Client: A tryptophan on one of the target's strands sits among loops from both chains of my antibody Fv. The target is a disease resistance R13L4/SHOC-2-like LRR domain-containing protein from the 50 kb inversion clade, possibly a single domain.

Target sequence: MEEKVKELLQNCPKLQLPCLPSVKDLTVWYCSNEQLKSISNLNALNQLHLCDSDQVSCFPEGMMNNMTSLATLHIYSFRELKELPSDITKLTALSHLRISNCGKLECLPEQGWERLSSLRQLSIIECKSLGSLPDGVRHFTSIFDY

Starting heavy and light sequences: VH: EVQLVESGGGLVQPKGSLKLSCAASGFPFSEFFMNWVRQAPGKGLEWVARIEADWLDYVTYYADSVKDRFTISRDDSQSMLYLQMNNLKTEDTAMYYCVRSPFEYWGQGTSVTVSS VL: DIQMTQSPASLSASVGETVTITCRASGNLNTGVAWFQQKQGKSPQLLVYNTKNLEDGVPSRFSGSGSGTQYSLKINSLQPEDFGSYYCQHKNYNSVTFGGGTKLEIK

Consultant: That is target Trp29, numbering sequentially along each chain. Every structure and outcome here comes from a prediction model, with no binding measurements behind it. We compare each design with the reference, the best so far. Residues not marked heavy or light are the target's.

Client: What does heavy Glu31Asp do, in CDR-H1?

Consultant: It is predicted to be neutral. The shorter acid keeps the salt bridge to Arg98 and the packing on Ile125, but gives up a hydrogen bond to Ser100, which appears dispensable. The starting design remains the reference.

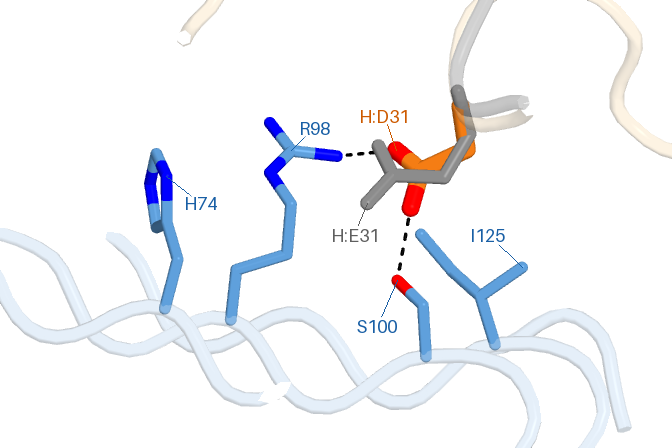
Heavy Glu31Asp near target Arg98, Ser100 and Ile125, with the old side chain gray, the new one orange and target residues blue. These views use one predicted model apiece and draw its polar contacts as dashes; a bond that most other predictions lack is treated as absent in the text.

Client: And heavy Trp55Arg, in CDR-H2?

Consultant: Predicted binding is weaker. Tryptophan lies against His49, Cys51, His74 and Tyr76. Arginine keeps only His74, adding a hydrogen bond there, and brings positive charge near Arg98. Lost packing and repulsion probably both count, so tryptophan stays.

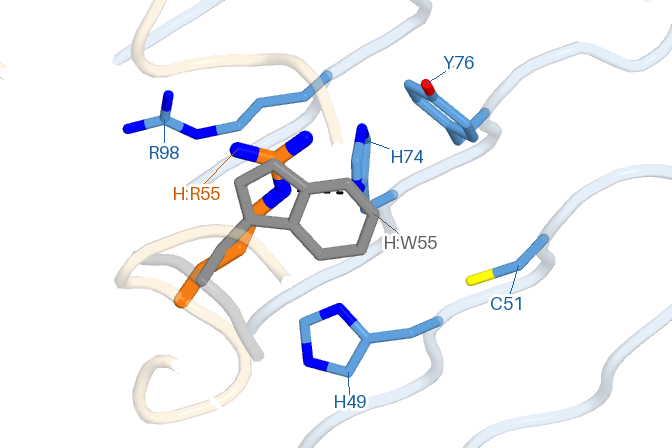
Heavy Trp55Arg with target His49, Cys51, His74, Tyr76 and Arg98.

Client: What about heavy Phe33Val + light Tyr49Ser?

Consultant: The calculation sees little difference. In CDR-H1, valine loses Cys51 but still rests on Trp29 and Tyr76, keeping the backbone hydrogen bond to the latter. In the light framework, serine retains Asp54 while releasing Arg79 and Glu80. New contacts elsewhere, including heavy Arg100 with Asn101, may compensate. Neither replacement is kept.

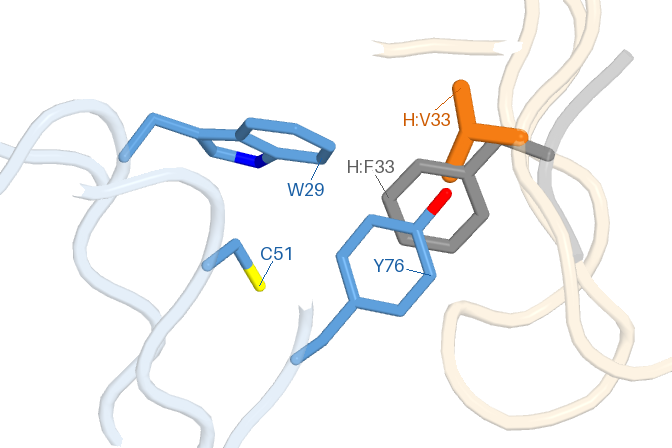
Heavy Phe33Val with target Trp29, Cys51 and Tyr76.

Client: Light Tyr93Ile, in CDR-L3?

Consultant: Predicted binding holds level, and the reference stands. Isoleucine trades packing on Leu8 for Gln10 and still meets Trp29. The hydrogen bond to Gln10 survives, plausibly because it comes from the binder's backbone.

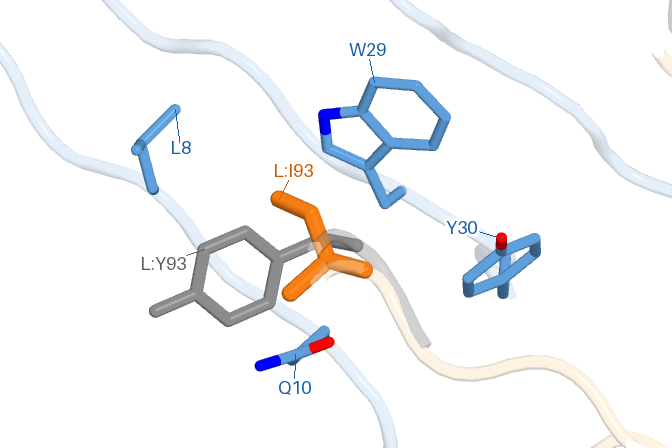
Light Tyr93Ile with target Leu8, Gln10 and Trp29.

Client: How does heavy Arg50His fare?

Consultant: It performs about equally in silico and is not adopted. This CDR-H2 arginine leans on Trp29, whereas histidine only grazes it, suggesting that the contact contributes little.

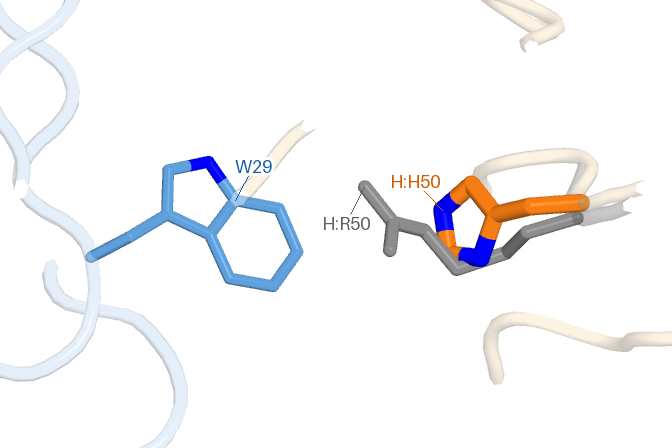
Heavy Arg50His beside target Trp29.

Client: Next, heavy Glu52Phe + light Lys91Glu?

Consultant: This design is more likely to bind, by the model, and becomes the reference. In CDR-H2, phenylalanine takes over the glutamate's contact with Trp29, and an aromatic ring plausibly suits that indole better. In CDR-L3, the lysine's packing on Tyr30 is lost and the new glutamate sits near Asp52, an unpromising pairing of like charges. Elsewhere, heavy Leu56 reaches Trp29 and heavy Arg100 forms a salt bridge with Glu126. Since the replacements come together, neither can take the credit alone.

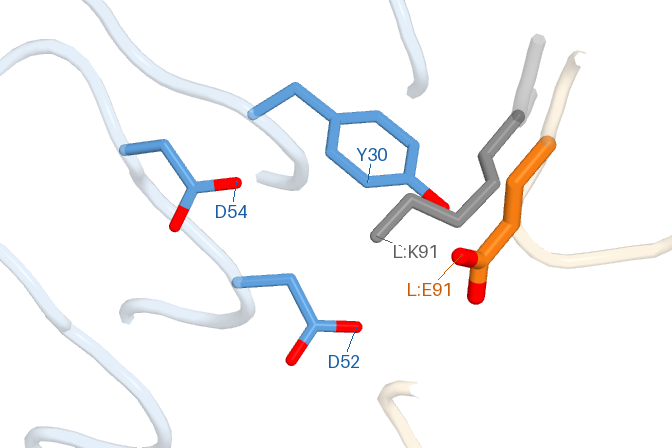
Light Lys91Glu with target Tyr30, Asp52 and Asp54.

Client: What happens with light Asn30Asp + light Tyr49Asp?

Consultant: The pair is strongly disfavored by the calculation and is dropped. In CDR-L1, aspartate touches Pro13 but lacks the asparagine's hydrogen bond to the Asn11 backbone. Light Asp49 gains a salt bridge to Arg79 while losing the tyrosine's contacts with Asp54 and Glu80. Heavy Glu104 loses its own bridge to Arg79, and heavy Phe33 its backbone bond to Tyr76. An acid may fit poorly near Asp54 and Glu80, though either replacement could be responsible.

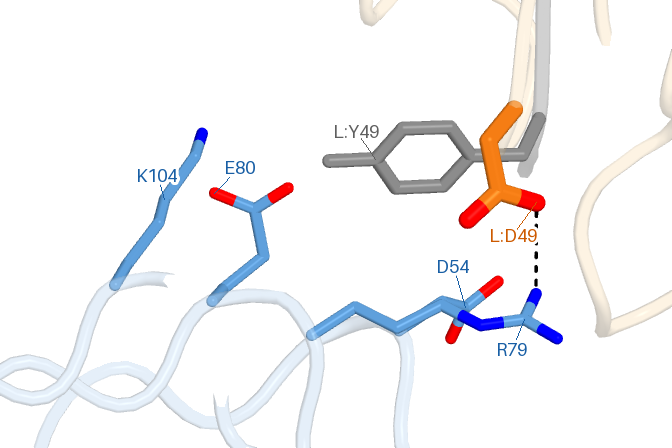
Light Tyr49Asp with target Asp54, Arg79 and Glu80.

Client: And heavy Phe32Tyr + light Asn53Glu?

Consultant: That underperforms in silico, so the reference is unchanged. The CDR-H1 tyrosine hydrogen-bonds to Glu126 but leaves Tyr76. In CDR-L2, glutamate puts negative charge beside Glu80, which asparagine only brushed. The salt bridges from heavy Arg100 and heavy Glu104 also disappear. Repulsion and disturbed packing are both plausible causes.

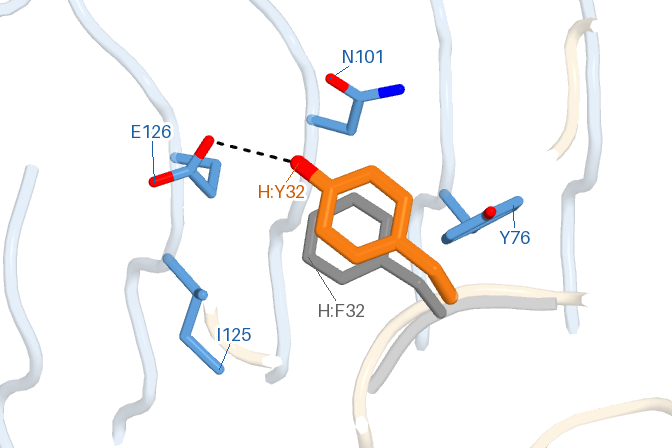
Heavy Phe32Tyr with target Tyr76, Asn101 and Glu126.

Client: What about light Tyr49Gln alone?

Consultant: It is predicted to be deleterious. Glutamine hydrogen-bonds to Arg79 but loses the ring's packing across Asp54, Arg79 and Glu80, along with the bond to Glu80. Heavy Phe32 and heavy Phe33 also lose contacts with Tyr76. The tyrosine stays and may help seat the Fv, although serine was tolerated in an earlier paired design, so the ring is not always essential.

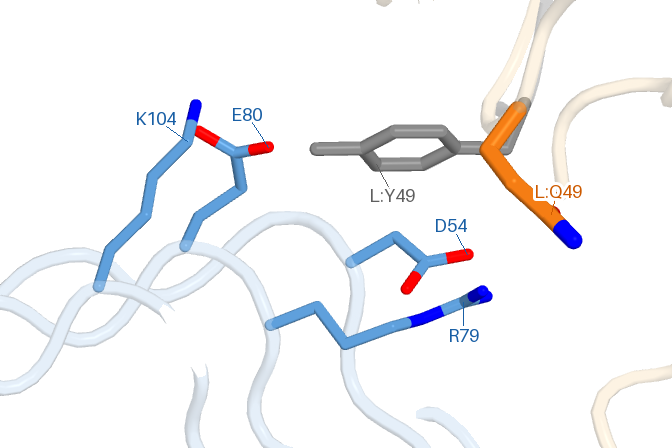
Light Tyr49Gln with target Asp54, Arg79 and Glu80.

Client: Heavy Pro102Arg, in CDR-H3?

Consultant: Predicted binding is stronger, making this the new reference. Proline simply rests against Arg79. Arginine forms salt bridges with Asp52 and Asp54 and hydrogen-bonds to the side chain and backbone of Ser77. Heavy Ser101 also gains a bond to Tyr76, and heavy Tyr105 one to Lys128. Matching the acidic loop apparently outweighs the like charge of nearby Arg79 and the loss of its bridge with heavy Glu104.

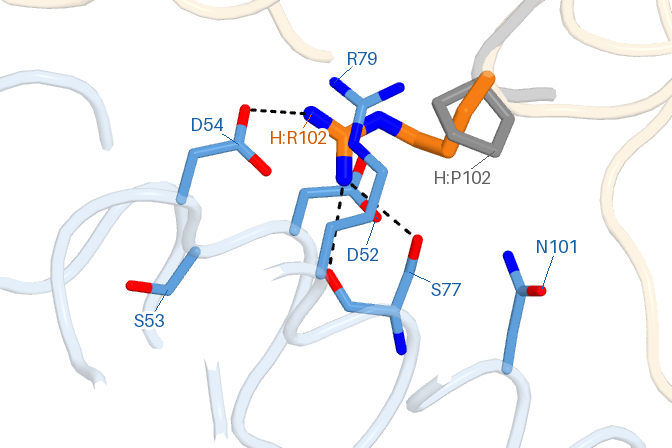
Heavy Pro102Arg with target Asp52, Asp54, Ser77 and Arg79.

Client: Does heavy Asp54Glu change anything?

Consultant: It is neutral in the prediction and is not carried forward. Neither acid makes lasting contact with the target from this CDR-H2 position. The bond from heavy Tyr105 to Lys128 vanishes at no apparent cost.

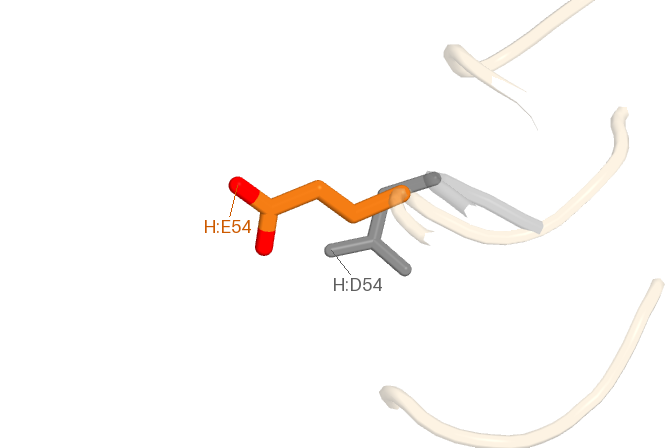
Heavy Asp54Glu, with no target residue close enough to draw.

Client: And heavy Phe33His?

Consultant: It is about as likely to bind, by the model, so phenylalanine remains. Histidine loses Trp29 but keeps the packing and backbone hydrogen bond with Tyr76. Valine kept these too, suggesting that they matter more than the particular side chain.

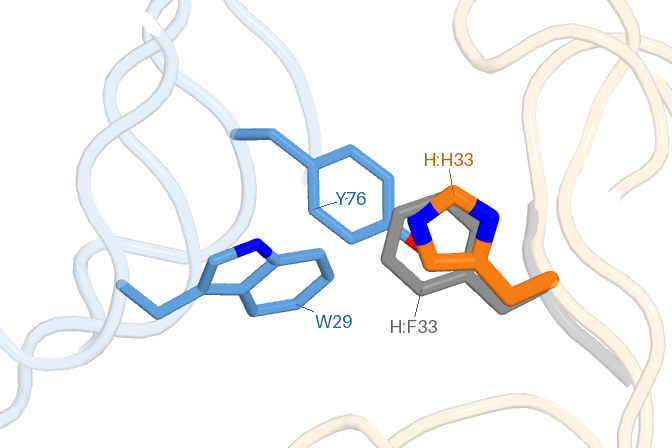
Heavy Phe33His with target Trp29 and Tyr76.

Client: What of heavy Phe27Asp + light Tyr93Arg?

Consultant: The calculation favors neither this design nor the reference, which we keep. The CDR-H1 phenylalanine only skims Glu126, and aspartate puts like charge near it. Light Arg93 gives up Leu8 and Gln10 but preserves the Trp29 packing and the backbone bond to Tyr30 that the tyrosine makes in this reference. As with isoleucine, those kinds of contact seem sufficient.

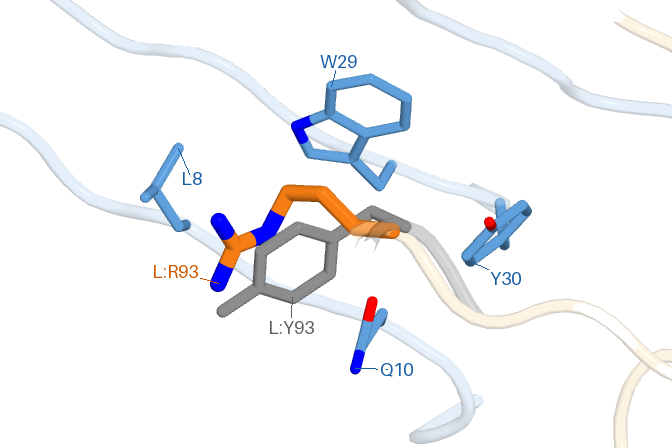
Light Tyr93Arg with target Leu8, Gln10, Trp29 and Tyr30.

Client: And heavy Phe27Met + heavy Tyr105Arg?

Consultant: Predicted binding is essentially unchanged, and neither is adopted. Methionine, like phenylalanine, hardly reaches Glu126. In CDR-H3, arginine swaps the tyrosine's hydrogen bond to Lys128 for a like-charge encounter. The contacts don't show why that goes unpenalized.

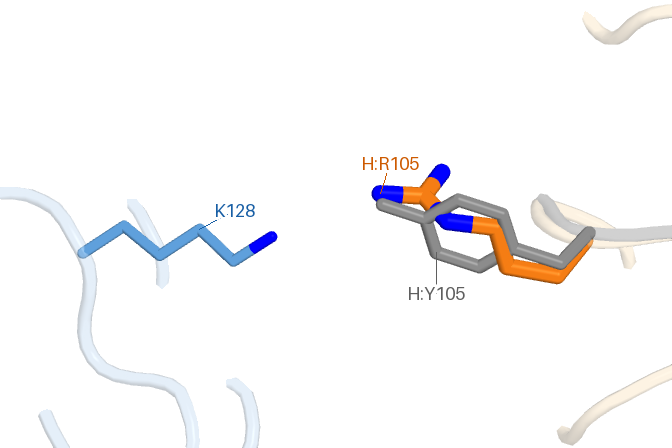
Heavy Tyr105Arg beside target Lys128.

Client: Which design is best overall?

Consultant: The one carrying heavy Glu52Phe + heavy Pro102Arg + light Lys91Glu. It outperforms the start in silico, with a confidently modelled interface.

Final sequences: VH: EVQLVESGGGLVQPKGSLKLSCAASGFPFSEFFMNWVRQAPGKGLEWVARIFADWLDYVTYYADSVKDRFTISRDDSQSMLYLQMNNLKTEDTAMYYCVRSRFEYWGQGTSVTVSS VL: DIQMTQSPASLSASVGETVTITCRASGNLNTGVAWFQQKQGKSPQLLVYNTKNLEDGVPSRFSGSGSGTQYSLKINSLQPEDFGSYYCQHENYNSVTFGGGTKLEIK

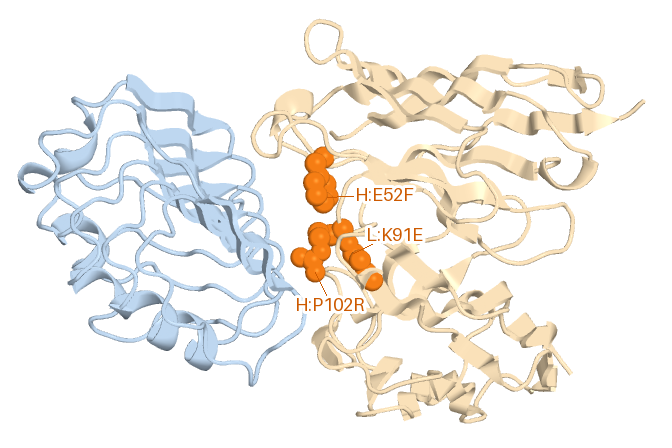
The whole final complex, with the target pale blue, the binder pale orange and side chains that differ from the start as orange spheres.

Client: So what does this target want from a binder?

Consultant: The predictions favor a broad aromatic side chain at heavy 55, covering His49, Cys51, His74 and Tyr76, and arginine at heavy 102, engaging Asp52, Asp54 and Ser77. Tyrosine is the best-supported choice at light 49, across Asp54, Arg79 and Glu80. Phenylalanine at heavy 52, against Trp29, is favored together with glutamate at light 91, their separate contributions unknown.

Either acid serves at heavy 31, facing Arg98. Heavy 33 and light 93 accept varied side chains, with their backbone hydrogen bonds preserved, and heavy 27, 50, 54 and 105 tolerate the replacements tried.

The predictions argue against arginine at heavy 55, near Arg98, and glutamine at light 49. They also caution against acids at light 49 and 53, near Glu80, though that evidence comes from pairs that also carry light Asn30Asp or heavy Phe32Tyr. A new hydrogen bond or salt bridge is no assurance of stronger predicted binding when it costs established packing.